Side-chain changes in a nanobody against a PqqD family chaperone

A tryptophan on a β-strand marked the binding site, which extended from that strand onto neighbouring helices. The target was a PqqD family chaperone of lasso peptide biosynthesis from Actinomycetes, possibly one domain of the protein, and the binder was a 119-residue nanobody. All structures and outcomes were predictions, with no affinity measurements behind them.

Target sequence: MPFTLAGHITWTRTEYGMVLLDEAKGAYWNLNPTGVTVLQVLLDSGDLDAAAAALVQEHAVDVGTARADADELLSALRSAGLVLERG

Starting nanobody: QVQLVESGGGLVQAGGSLRLSCAASGSIFRYFSMGWYRQAPGKQRELVATISKSGSTNYADSVKGRFTISRDNAKNTVYLQMNSLKPEDTAVYYCRHINKFLEPLDNYWGQGTQVTVSS

Modelled complex:
Amino acid sequence: MPFTLAGHITWTRTEYGMVLLDEAKGAYWNLNPTGVTVLQVLLDSGDLDAAAAALVQEHAVDVGTARADADELLSALRSAGLVLERG
Amino acid sequence: QVQLVESGGGLVQAGGSLRLSCAASGSIFRYFSMGWYRQAPGKQRELVATISKSGSTNYADSVKGRFTISRDNAKNTVYLQMNSLKPEDTAVYYCRHINKFLEPLDNYWGQGTQVTVSS
């Protein structure tokens, strides 16, 4: 499992996706339903191809676009300090 | 985590120019789409310009032809060149990562950089 939520991050599901709270900084983030799908697959498997496949299945996008989207979300999550790579 | 620091704001006369900078700390800057937002007093924050990690750009109608977003991945910096400035461009300007799935909520935005355009 190469990725995990940072230890100070909590979350709650909402009608419109998920809200993540950075308890250390008091900052909130909104993750839309599509993003929740990608995040869950990445946390479960750490596999961008699996996350892309989930996007293709749910949203009828091509696999190349889905892979780029999953990669961009992972990069954003890591940049924001919400997700860490186990290392 | 990546920190974003906006700078380059100030007071300028209408018709003038300013160049805003957004310096990112961290080694993964080049993997993000980036954007500039602005918020005028009493108004909602609006997206002004975006630039993808590959360099593709998009602009709000109100600034097309006057503003240019650019990035220098070697310096981990995004710029907003603002020309032909108008009083209605007066606002606090913010730089943020752009992602179609993930967005910060209102309590995250920080200080930004103030641009004031006088007539």

Numbering ran sequentially along each chain rather than by an antibody scheme. In the starting model, the nanobody's CDR3 loop paired with the target strand and reached the helices, where CDR1 also made contact. Each step changed the nanobody and was compared with the reference, the best design up to that point.

Step 1. N99I+L105A+Y108R altered CDR3. N99 had hydrogen-bonded to the backbone of target E72 and touched L73 and A76. L105 had paired with the backbone of target Y28 and covered V19 and Y28 to N30, while Y108 lay against target A27 and W29. The set was predicted to be strongly deleterious, and no reliable complex emerged. Losing a polar anchor along with nonpolar cover of the strand may have been responsible.

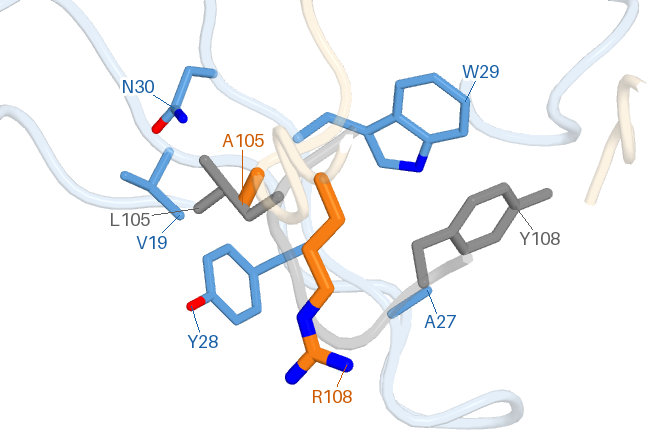
L105A and Y108R near target V19, A27, Y28, W29 and N30, with old side chains in gray, new ones in orange and target residues in blue. Here and below, any dashes link polar atoms that lie close in one sampled model; a bond that most other predictions lack is treated as absent in the text.

Step 2. F32W+F101M+L102I exchanged hydrophobic residues. In CDR1, F32 had rested on target S75, A76 and S79. In CDR3, F101 had sat among target N32, T34, G35, D69 and L73, and L102 among target W29, L31, A76, L77 and L82. This combination was predicted to be beneficial and became the reference. W32 met target W29 and A76 and hydrogen-bonded to S79, which phenylalanine's side chain cannot do. M101 kept the backbone bond to target N32 and reached V38, while I102 settled on target W29, L31 and L73. Nanobody S33 and K53 gained hydrogen bonds to target E72 and S75, although H97 lost its bond to target S79. A better overall fit was plausible, but no change could be credited alone.

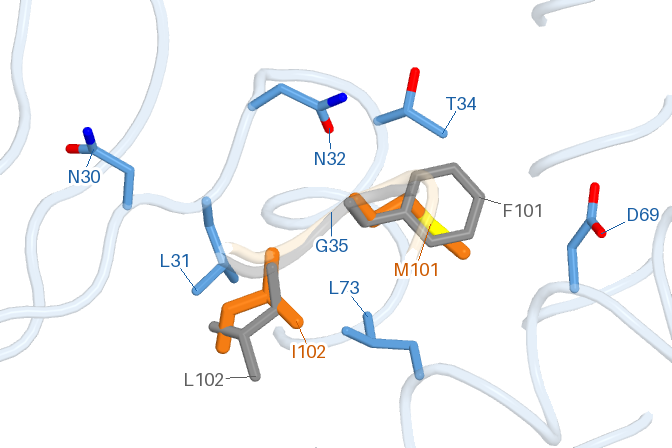
F101M and L102I beside target L31, N32, T34, G35, D69 and L73.

Step 3. S33H+K100R+M101L replaced the serine bonded to target E72, the lysine forming a salt bridge with target D69, and the methionine reaching target V38. The prediction was strongly deleterious, with no dependable binding geometry. Arginine preserved the charge, so bulk or shape at one of these positions was a possible cause.

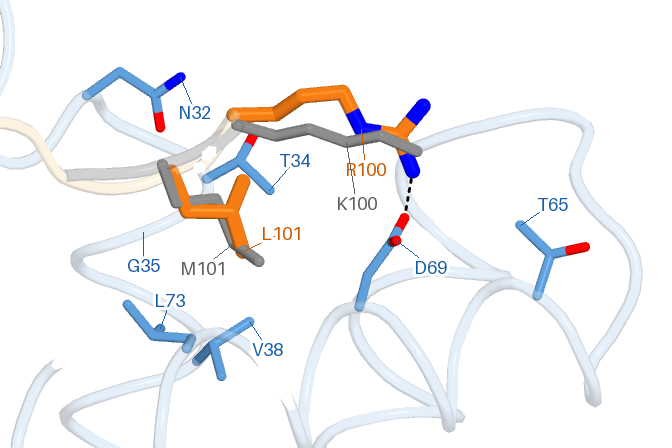
M101L and K100R with target N32, T34, G35, V38, D69 and L73.

Step 4. W32F+I102L+N107R restored two starting residues and replaced N107, which had no stable contact. W32 had touched target W29, A76 and S79, and I102 target W29, L31 and L73. Together the changes were predicted to be deleterious. L102 spread further, onto target A76, L77 and L82, but F32 lacked the bond to target S79 and the contact with W29. R107 found no partner, and the bonds from nanobody S33 and K53 to target E72 and S75 disappeared. Wider packing apparently did not offset these losses.

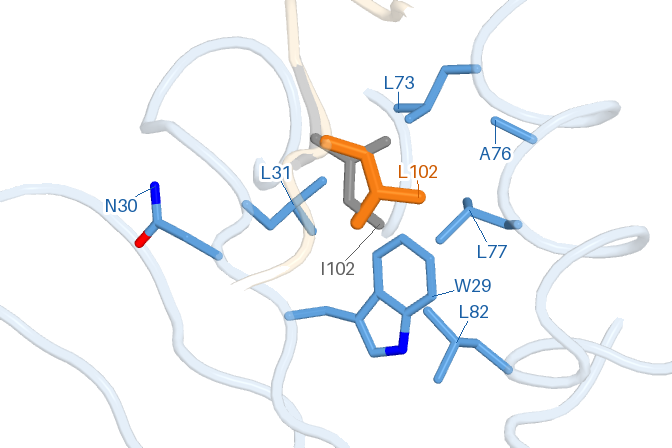
I102L among target W29, L31, L73, A76, L77 and L82.

Step 5. M101S+E103L+L105D changed residues that had bonded, backbone to backbone, with target N32, N30 and Y28, respectively. M101 had also packed against the helices, and L105 against the strand. These changes were predicted to be strongly deleterious and left the pose unresolved. Backbone pairing probably needed support from nonpolar packing, which serine and aspartate would supply poorly.

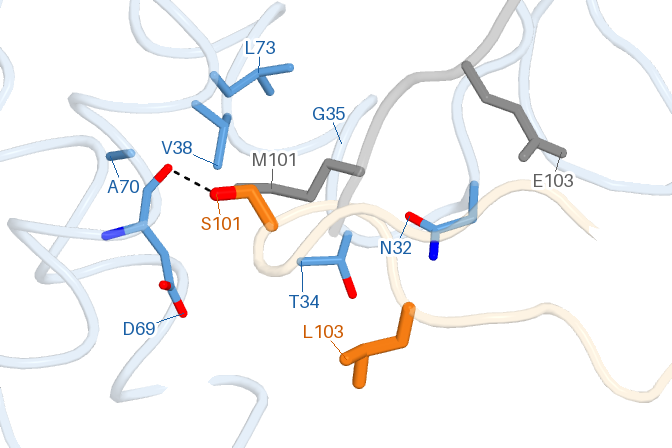
M101S and E103L near target N32, T34, G35, V38, D69 and L73.

Step 6. N99H alone replaced the asparagine bonded to the backbone of target E72. It was predicted to be strongly deleterious. H99 kept that bond and added packing on target E72 and L73, yet nanobody S33 lost its bond to target E72, and K53 its salt bridge to target D71. The larger ring may have displaced neighbouring loops, although the contacts did not fully explain so large a penalty.

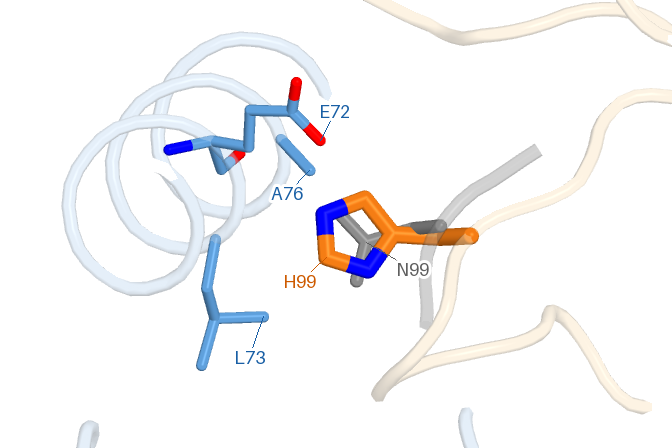
N99H beside target E72, L73 and A76.

Step 7. M101A+P104M+L105I altered the methionine lying against target T34, G35, V38, D69 and L73, the proline on target W29, and the leucine on target Y28 and N30. A strongly deleterious effect was predicted, and the nanobody could not be placed reliably. Alanine would leave the methionine's pocket largely empty, a plausible but unisolated cause.

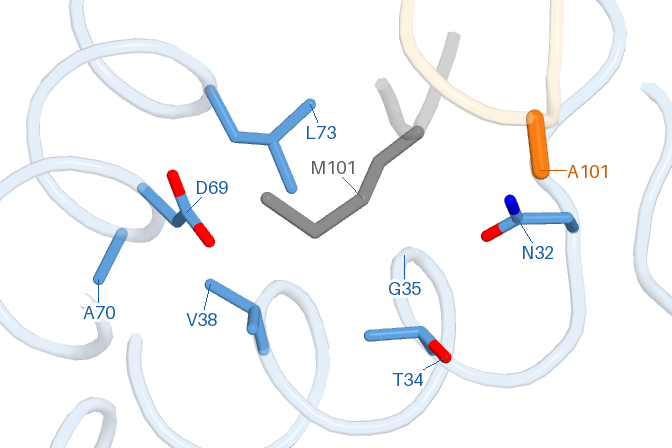
M101A, laid onto the earlier design's pose, with target N32, T34, G35, V38, D69 and L73.

Step 8. K100I removed the lysine that had packed against target D69, formed a salt bridge with it, and bonded through its backbone to target N32. Even alone, this change was predicted to be strongly deleterious, yielding no credible pose. A short, branched, uncharged side chain cannot pair with aspartate, suggesting that lysine's charge and reach helped to position CDR3.

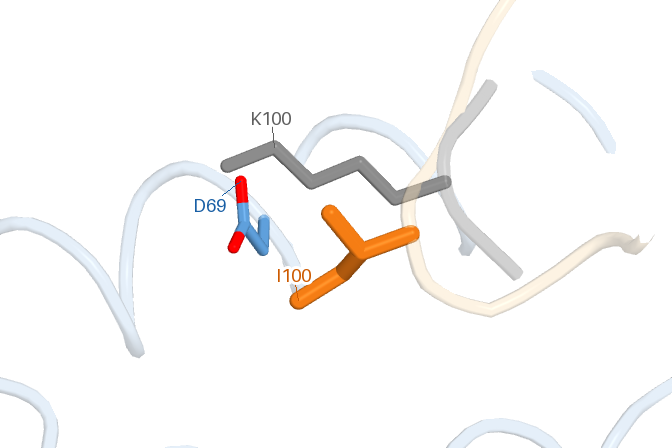
K100I opposite target D69.

Step 9. Y31A+S33Y+I102A changed the tyrosine on target S79, the serine bonded to target E72, and the isoleucine on target W29, L31 and L73. The variant was predicted to be strongly deleterious and had no well-defined complex. The alanines removed packing surface, while tyrosine at 33 may have crowded the helix, as histidine may have in step 3.

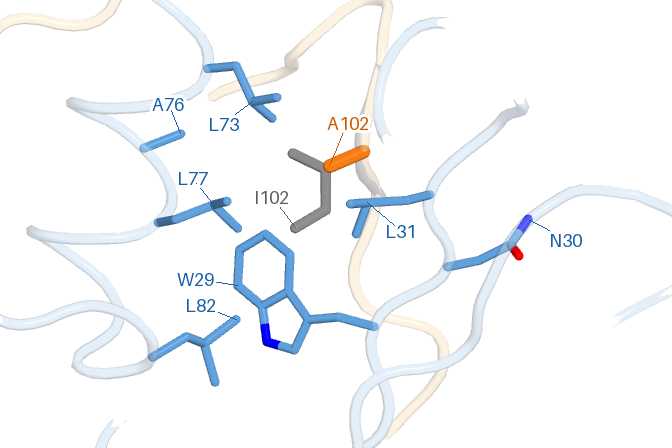
I102A with target W29, L31, L73, A76, L77 and L82.

Step 10. S33G+K53I+P104M involved all three CDRs. S33 had bonded to target E72, K53 in CDR2 had engaged target D71 and S75, and P104 had touched target W29. The set was predicted to be beneficial and was carried forward as the reference. G33 made no lasting contact, I53 packed on target E72, M104 stayed on target W29, and nanobody Y31 extended to target S75. The surrendered polar contacts were thus dispensable in this combination, perhaps because exposed bonds gain little in competition with water. The contacts did not reveal which change helped.

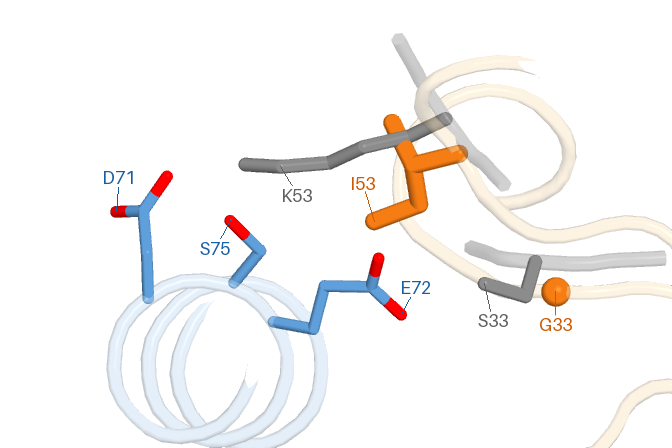
K53I and S33G near target D71, E72 and S75.

Step 11. Y31E+N99A+K100F replaced the tyrosine on target S75 and S79, the asparagine bonded to target E72, and the lysine paired with target D69. The outcome was predicted to be strongly deleterious, and no trustworthy pose was obtained. This agreed with the sensitivity of positions 99 and 100 in steps 6 and 8.

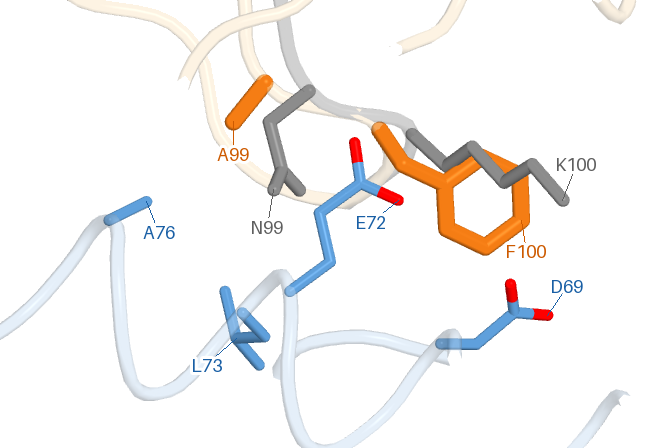
K100F and N99A facing target D69, E72, L73 and A76.

Step 12. W32F+I53K+I102L returned three positions to their starting residues. W32 had engaged target W29, A76 and S79, I53 target E72, and I102 target W29, L31 and L73. The reversion was predicted to be deleterious. K53 regained its bonds to target D71 and S75, and L102 again spread more widely, but F32 lacked the bond to target S79, and M101 lost target V38. With step 4, this suggested a preference for W32 and I102 together, without separating their contributions.

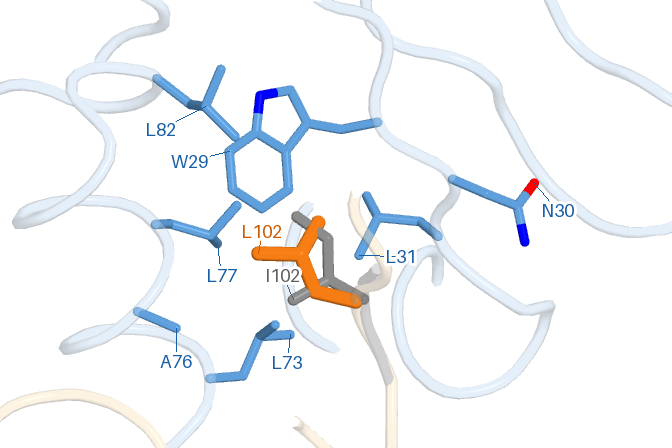
I102L against target W29, L31, L73, A76, L77 and L82.

Step 13. I28Y+I53R+N99Y enlarged the CDR1 isoleucine on target S79, the CDR2 isoleucine on target E72, and the asparagine bonded to that glutamate's backbone. The prediction was again strongly deleterious, with no settled placement. Tyrosine probably fitted poorly at 99, where the smaller histidine had already been costly.

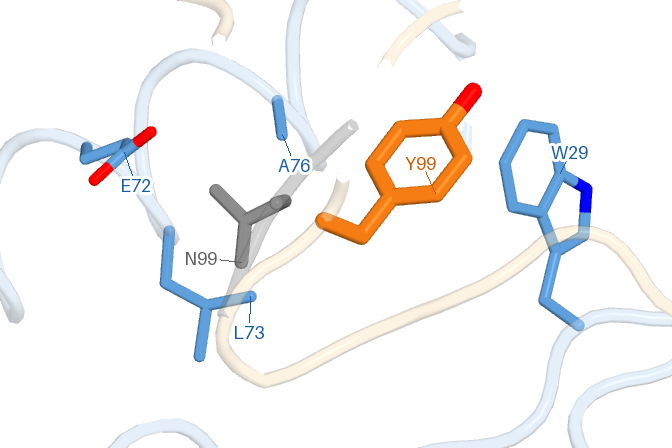
N99Y near target W29, E72, L73 and A76.

Step 14. I102M+L105Q+D106Y altered CDR3. I102 had contacted target W29, L31 and L73, L105 had covered target V19 and Y28 to N30, and D106 had only grazed target Y28. This set was predicted to be deleterious. M102 touched more of the hydrophobic patch, but Q105 retained only its backbone bond and packing with target Y28, and Y106 made no stable contact. Nanobody W32 also left target W29, and N99 lost its bond to target E72. Reduced cover of the strand may have contributed.

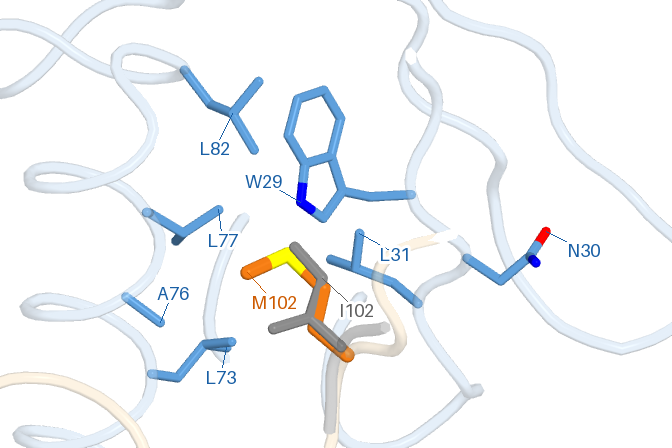
I102M among target W29, L31, L73, A76, L77 and L82.

Step 15. I53T+N58D+M101L changed the isoleucine on target E72, a CDR2 asparagine without steady contacts, and the methionine reaching target V38. The changes were predicted to be deleterious. T53 added hydrogen bonds to target E72, D58 remained unengaged, and L101 kept the methionine's contacts except target V38. Branched leucine may have reached less deeply, and added negative charge may have suited this acidic region poorly.

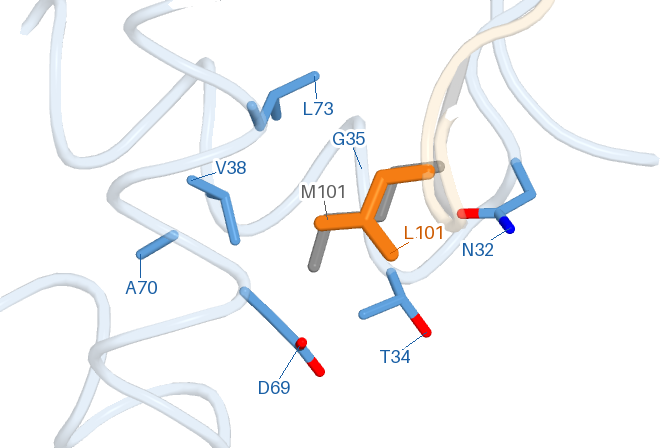
M101L with target N32, T34, G35, V38, D69 and L73.

Step 16. S54E+L105F+D106M replaced the CDR2 serine at the edge of target E72, the leucine covering target V19 and the paired strand, and the aspartate brushing target Y28. A deleterious effect was predicted. E54 placed a negative charge near target E72, F105 kept the strand contacts but lost target V19, and M106 remained marginal. Charge repulsion was a likely contributor.

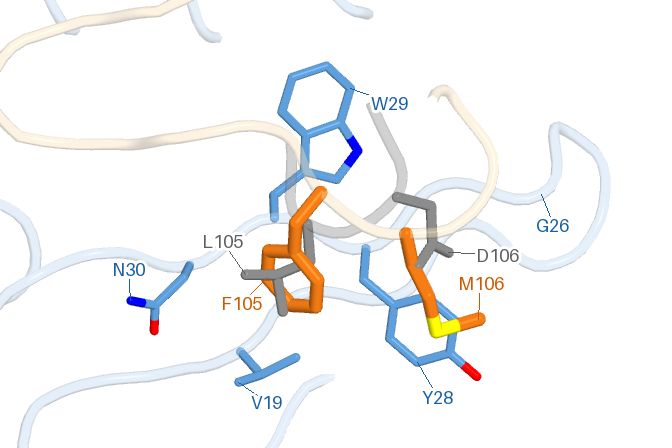
L105F and D106M near target V19, G26, Y28, W29 and N30.

Step 17. D106N converted the aspartate in slight contact with target Y28 into its amide. This change was predicted to be beneficial, giving a new reference. N106 hydrogen-bonded to the backbone of target G26 and Y28 and packed on A27. Unlike a carboxylate, an amide can both donate and accept hydrogen bonds, which probably suited the strand edge. Neither tyrosine nor methionine had formed these bonds.

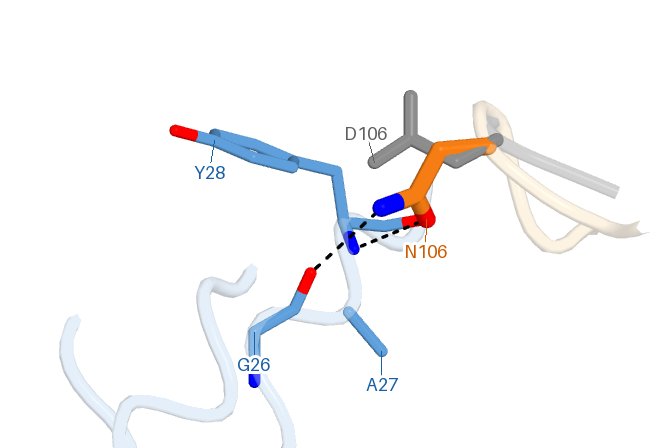
D106N beside target G26, A27 and Y28.

The best design overall came from step 17 and carried F32W+S33G+K53I+F101M+L102I+P104M+D106N. It was predicted to be far better than the starting nanobody, with moderate confidence in the modelled interface.

Final nanobody: QVQLVESGGGLVQAGGSLRLSCAASGSIFRYWGMGWYRQAPGKQRELVATISISGSTNYADSVKGRFTISRDNAKNTVYLQMNSLKPEDTAVYYCRHINKMIEMLNNYWGQGTQVTVSS

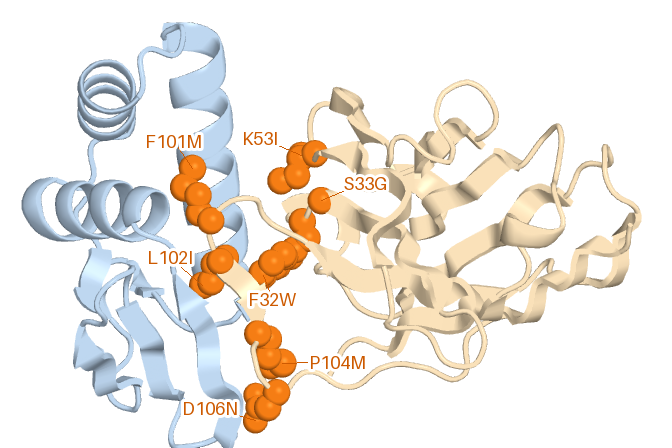
The final complex, with the target in pale blue, the nanobody in pale orange and side chains that differ from the start as orange spheres.

The predictions favored a CDR3 that paired its backbone with target Y28, N30 and N32 and extended this pairing with an amide at 106. The clearest requirements, from single changes, were asparagine at 99 against the backbone of target E72 and lysine at 100 opposite target D69. Evidence from combined changes favored methionine at 101 reaching target V38, isoleucine at 102 on target W29 and L31, leucine at 105 over the strand, and tryptophan at 32 linking target W29 and S79. Glycine at 33, isoleucine at 53 and methionine at 104 were favored as a group. The predictions argued against rings at 33 or 99, loss of the positive charge at 100, small side chains at 101 or 102, small or polar ones at 105, and acidic residues near target E72. Additional contacts alone did not reliably mark a better design.